Changing a minibinder against a Nocardiaceae AMIN-like domain

The surface this binder covered was a stretch of beta strands and their bordering loops on an AMIN-like domain-containing protein from Nocardiaceae, with hydrophobic side chains lying among polar and charged ones. The 69-residue minibinder met it mainly through helices 1 and 3. All structures and binding changes here were predicted by computation, not observed in experiments.

Target sequence: MRIGSPPPKAPPSLVVPGTETNAPLPIAEVTAVAIEHLDDRSRVTYHLSGTGTVTWKVEYVSEAIRGGDNHVVDVNGSSILQIDIMGATALQQFPPIETSGGTISSVETALVSGEIVQSFVGTAAGRPEFQATGMESPGQIVVDVFYAPA

Starting binder: MRESSRRFWELYFLLRQLEQARSREERERLFERFEEVAEAYREAAEREGVPMNWEQVQRLRAFFRAALQ

Each round changed the template, meaning the best design so far, and was compared with it.

Round 1. Changing the binder's Gln56 to Arg reduced predicted binding. In helix 3, the glutamine had hydrogen-bonded to the target's Thr55 and rested against its Trp56. The variant could not be placed reliably, so it is only an inference that a longer, charged side chain suited this spot less well.

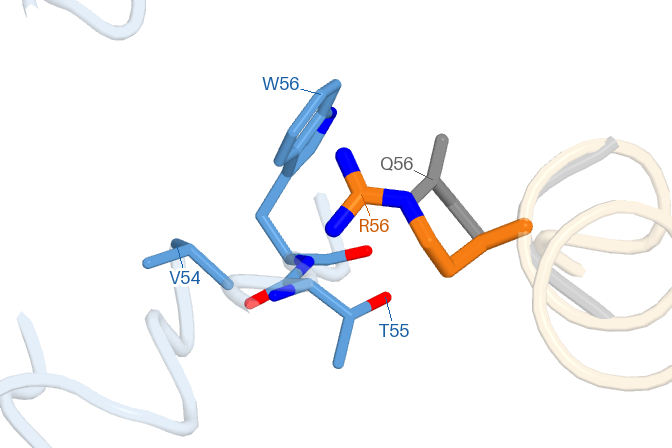
Gln56 to Arg, overlaid on the template's pose near target Thr55 and Trp56, with the old side chain gray, the new one orange and target residues blue. Each close-up shows one of several predicted models, with close polar atoms joined by dashes; a bond that most other predictions lack is treated as absent in the text.

Round 2. Tyr12 to Glu together with Arg59 to Trp gave a poorer predicted binder. In helix 1, Tyr12 had covered the target's Met86 and Gly87 and hydrogen-bonded to its Glu115, while Arg59 in helix 3 had bonded to the backbone of target Val54. An acid near Glu115 may have been repelled, but no dependable pose emerged and neither change could be singled out.

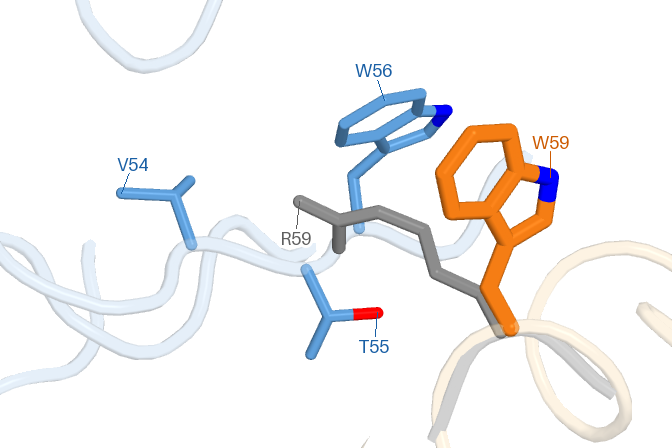
Arg59 to Trp, overlaid on the template's pose near target Val54, Thr55 and Trp56.

Round 3. With Tyr12 to Phe and Gln58 to Glu, the design ranked higher and became the template. The binder shifted, and Phe12, lacking the hydroxyl that had bonded to target Glu115, lay against the target's Thr55, Met86 and Gly87. The ring apparently sufficed there. Binder position 58 in helix 3 made no lasting contact before or after, though its contribution could not be separated.

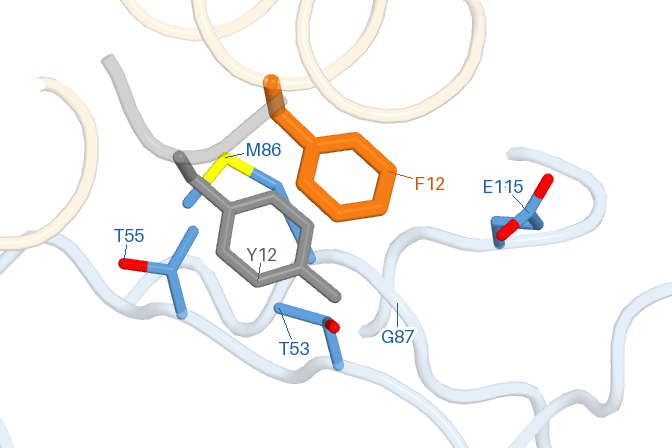
Tyr12 to Phe beside target Thr55, Met86, Gly87 and Glu115.

Round 4. Trp9 to Tyr, in helix 1, ranked lower. The tyrosine kept the hydrogen bond to target Asp84 and the packing against Asp84, Met86 and Ile116, but no longer reached Val112. The binder also moved, and its Asn53 lost a bond to the backbone of target Val58, which may have been the greater cost in this template.

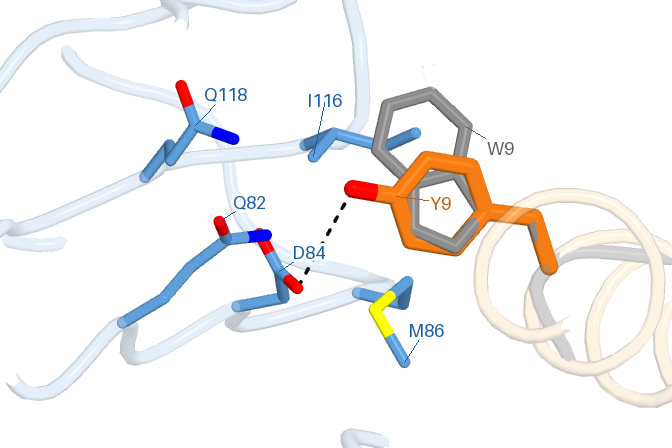
Trp9 to Tyr near target Asp84, Met86 and Ile116, with the old binder overlaid on the new pose.

Round 5. Predicted binding was sharply reduced by changing the binder's Ser5 to Asp. This helix 1 serine had hydrogen-bonded to target Lys57. An aspartate could pair with that lysine, but would also face the target's acidic Glu59 and Asp84. With no trustworthy pose, the balance between these forces remained unclear.

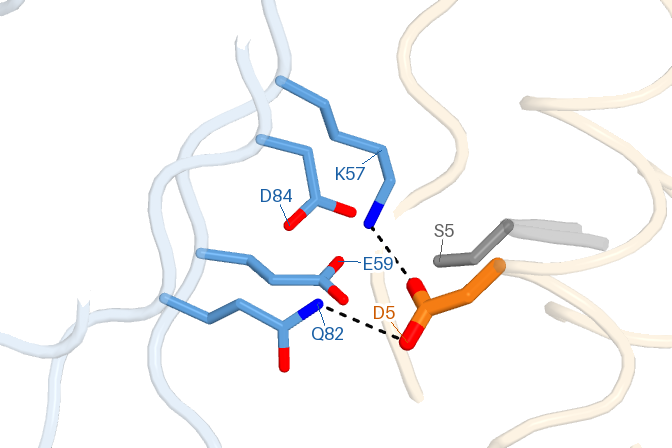
Ser5 to Asp near target Lys57, Glu59, Gln82 and Asp84.

Round 6. Glu19 to Phe plus Arg59 to Asn made a much poorer predicted binder. Glu19 in helix 1 had leaned on target Leu25 and hydrogen-bonded to Thr53, which the phenylalanine only grazed. Arg59 had bonded to target Thr55 and the Val54 backbone, whereas the shorter asparagine just brushed the target's Ser5 and Pro6. The pose shifted as well, and losses at either position could have been responsible.

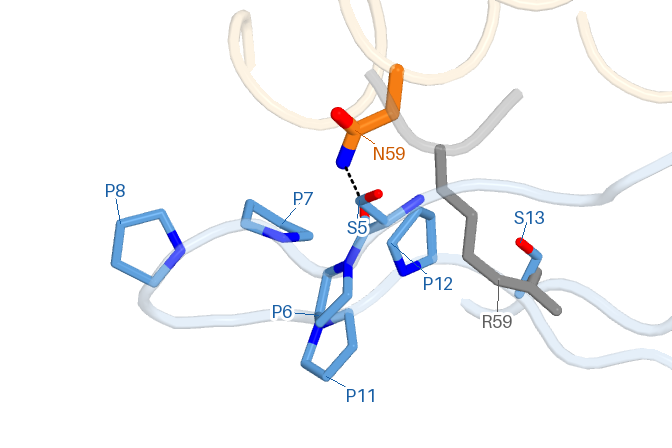
Arg59 to Asn near the target's Ser5, Pro6 and Pro7.

Round 7. The pairing of Asn53 to Asp and Gln56 to Trp ranked lower. Asn53, in the loop before helix 3, had touched target Lys57 and bonded to the Val58 backbone, but the aspartate held neither contact. In a shifted pose, the new tryptophan lay against target Thr55 without glutamine's hydrogen bond. Both neutral amides had been replaced, so the loss might have come from either.

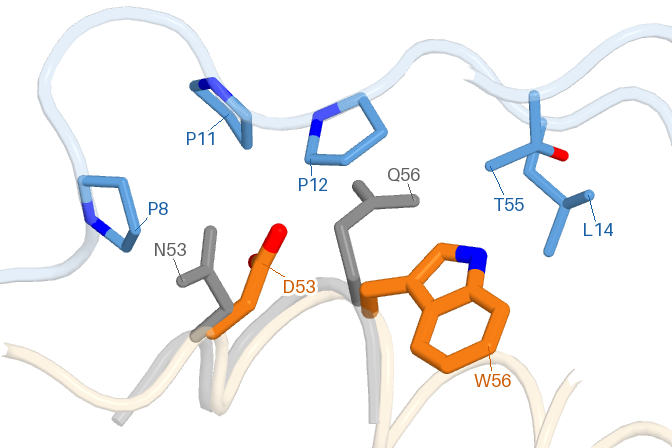
Asn53 to Asp and Gln56 to Trp near target Pro11, Pro12 and Thr55, with the old binder overlaid on the new pose.

Round 8. Phe12 to Arg combined with Asn53 to Asp left predicted binding greatly reduced. These put charges in place of the ring covering target Met86 and Gly87 and the amide bonded to the target's Val58 backbone. The variant's position was too uncertain to show which mattered more.

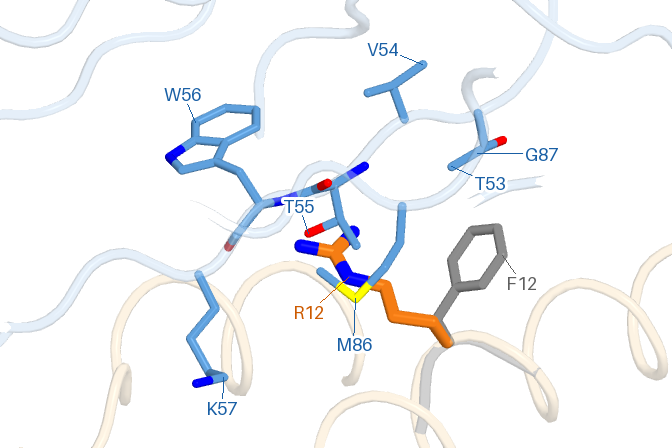
Phe12 to Arg, overlaid on the template's pose near target Thr55, Met86 and Gly87.

Round 9. Met52 to Pro produced a better predicted binder and was carried forward. This loop methionine had only skimmed target Ile3, and the proline made no persistent contact. Proline restricts the backbone, so it may have acted by reshaping the loop. As the binder resettled, its Val50 met target Glu59, and its Trp9 gave up packing on target Asp84 and Met86 and reached Gly67.

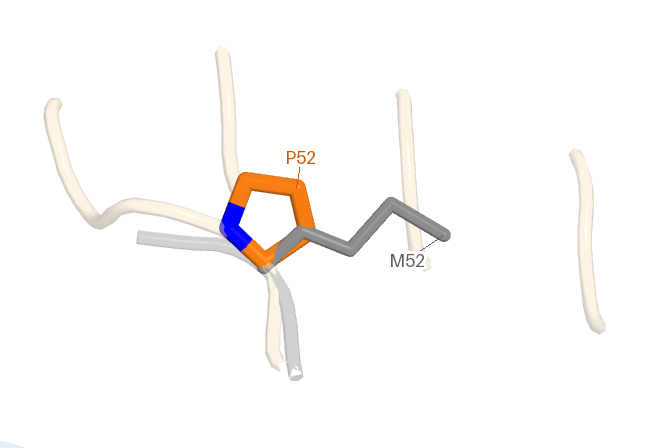
Met52 to Pro, with no target residue close enough to draw.

Round 10. After Arg22 to Ser and Phe63 to Asn, predicted binding was essentially unchanged, and the template stayed. Binder loop position 22 had no regular contact in either form. Phe63 in helix 3 had rested on the target's Met1, Ile3 and Thr53, while the asparagine scarcely reached Thr53. The ring's packing therefore seemed dispensable, at least in this combination.

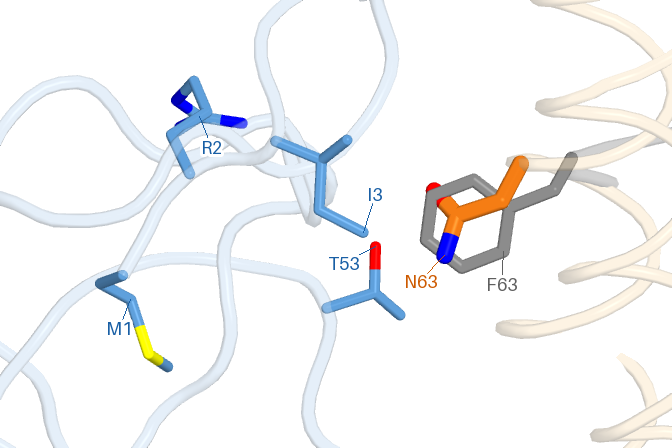
Phe63 to Asn near target Met1, Ile3 and Thr53.

Round 11. Trp9 to Tyr improved predicted binding and joined the template. The tyrosine kept the hydrogen bond to target Asp84 and the contact with Ile116, trading Gly67 and Val112 for packing on Asp84 and Met86. The same change had ranked lower in round 4, and the templates differed only by Pro52. Plausibly, tyrosine now restored packing that tryptophan had lost, and this time the binder's Asn53 did not lose its backbone bond.

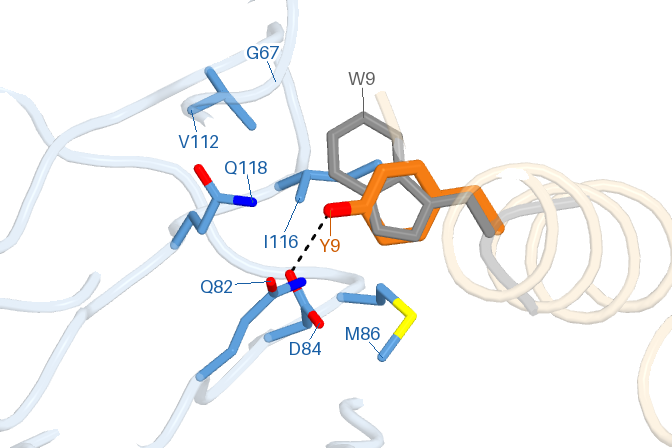
Trp9 to Tyr among target Gly67, Asp84, Met86, Val112 and Ile116.

Round 12. Glu19 to Tyr ranked far lower. The glutamate's hydrogen bond to target Thr53 disappeared, the ring hardly touched that residue, and the binder's Leu15 lost hold of it too. Phenylalanine had behaved similarly in round 6, suggesting that a bulky ring fitted here less well than a flexible hydrogen-bond acceptor.

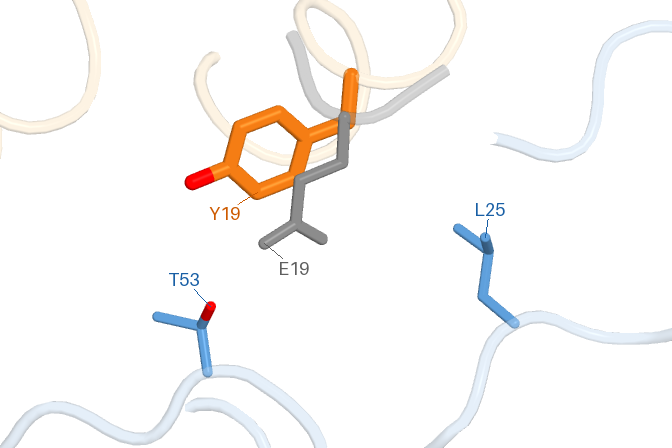
Glu19 to Tyr beside target Leu25 and Thr53.

Round 13. A much poorer predicted binder came from changing the binder's Trp54 to Glu. Neither side chain at this helix 3 position engaged the target steadily, so direct contacts did not explain the result. Elsewhere, the binder's Asn53, Tyr41 and Leu15 lost contacts with target Val58, Lys57 and Thr53, respectively. The tryptophan may have been supporting the binder's own fold.

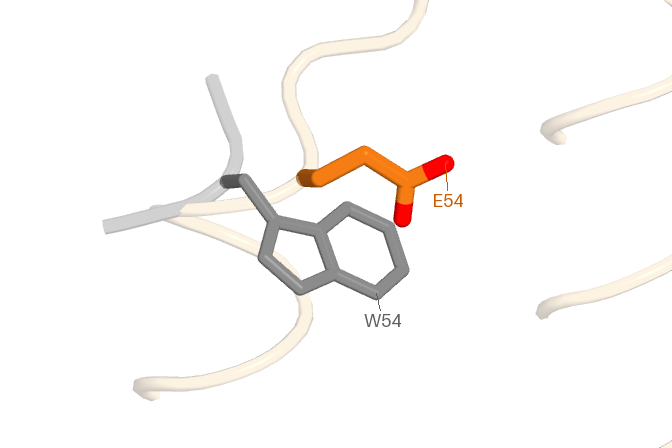
Trp54 to Glu, with no target residue within drawing range.

Round 14. Tyr9 to Ile with Gln56 to Leu reduced predicted binding severely. Tyr9 had hydrogen-bonded to target Asp84, and Gln56 to target Thr55 and the Trp56 backbone. Neither aliphatic replacement could supply such bonds, a likely explanation, although there was no credible pose and the changes were not tested separately.

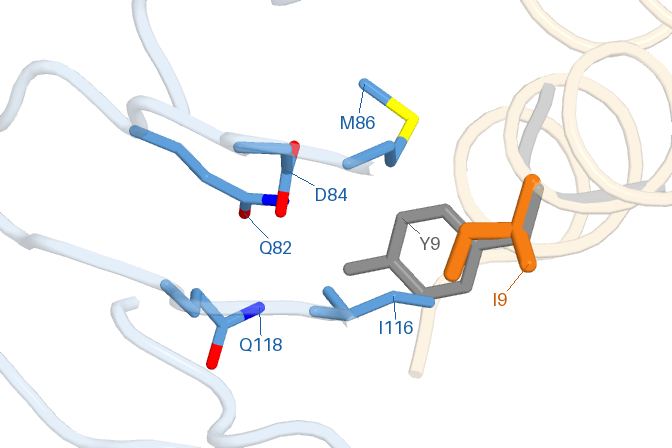
Tyr9 to Ile, overlaid on the template's pose near target Asp84, Met86 and Ile116.

Round 15. Ser5 to Asp alongside Glu39 to Ala ranked higher, and both entered the template. The binder's Asp5 kept the hydrogen bond that serine by then made to target Gln82 and added a salt bridge to Lys57, despite lying near the target's Glu59 and Asp84. Binder position 39 in helix 2 stayed clear of the target. Given round 5, the aspartate's effect apparently depended on context, perhaps on Pro52, Tyr9 or the charge removed with Glu39, and it could not take sole credit.

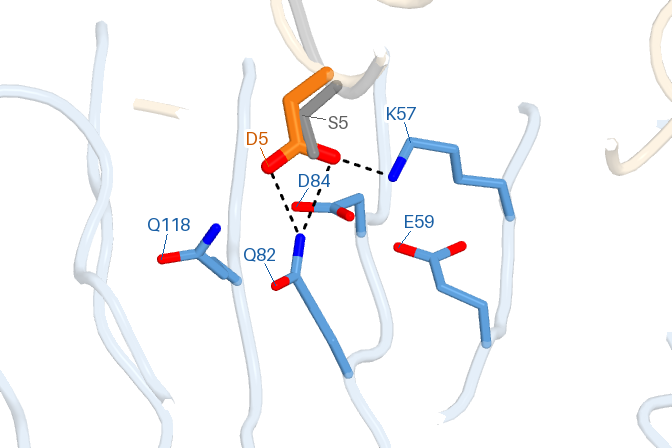
Ser5 to Asp among target Lys57, Glu59, Gln82 and Asp84.

Round 16. Phe8 to Tyr, in helix 1, was a poorer predicted binder. The ring still lay against target Lys57 and Met86, and it gained hydrogen bonds to Thr55 and the Trp56 backbone. These gains did not account for the outcome. The accompanying shift in pose, or the cost of taking a hydroxyl out of water, may have outweighed them.

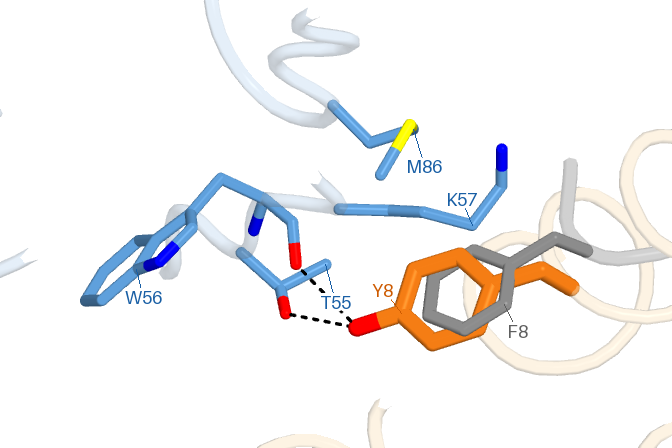
Phe8 to Tyr beside target Thr55, Trp56, Lys57 and Met86.

Round 17. With Phe12 to Leu and Val50 to Met, the design ranked far lower. Phe12 had covered target Met86 and Gly87, and Val50 in the binder's loop had touched target Glu59. Leucine might have lacked the flat face to lie over a glycine, but the pose was unresolved and the longer methionine could equally have interfered.

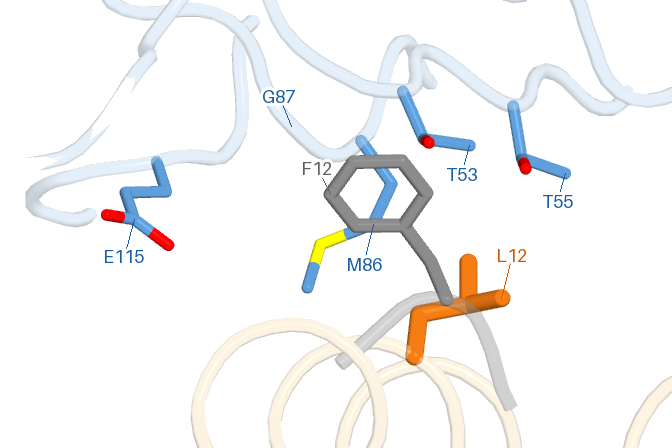
Phe12 to Leu near target Thr55, Met86 and Gly87.

The best design overall was the template from round 15, a far better predicted binder than the start, with a confidently modelled interface. It carried Ser5 to Asp, Trp9 to Tyr, Tyr12 to Phe, Glu39 to Ala, Met52 to Pro and Gln58 to Glu.

Final binder: MRESDRRFYELFFLLRQLEQARSREERERLFERFEEVAAAYREAAEREGVPPNWEQVERLRAFFRAALQ

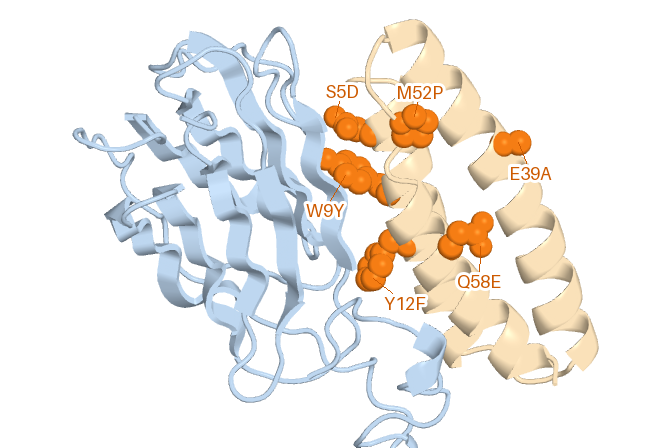
The final complex, with the target pale blue, the binder pale orange and side chains differing from the start as orange spheres.

For this target, the predictions favored aromatic residues on helix 1 gathered around the target's Met86. These were phenylalanine at binder positions 8 and 12 and, once Pro52 was present, tyrosine at 9, which bonded to target Asp84 and Gln118. The binder's Phe13 against target Ile116 and its Arg16 salt bridge to Glu115 extended that face, though neither position was varied.

Around the rings, the predictions favored polar side chains with specific partners: the binder's Glu19 for target Thr53, its Asn53 for the Val58 backbone, and its Gln56 for Thr55 and the Trp56 backbone. Asp5 facing target Lys57 was favored only in the later template, together with Ala39. The binder's Pro52 and Trp54 were preferred despite making no steady contact, while its Phe63 appeared replaceable.

The predictions argued against rings at binder position 19, a hydroxyl on the ring at 8, glutamate at 54, and arginine at 56. Every design that lost the ring at 12, or replaced Asn53 or Arg59, also ranked lower, though always with a second change present.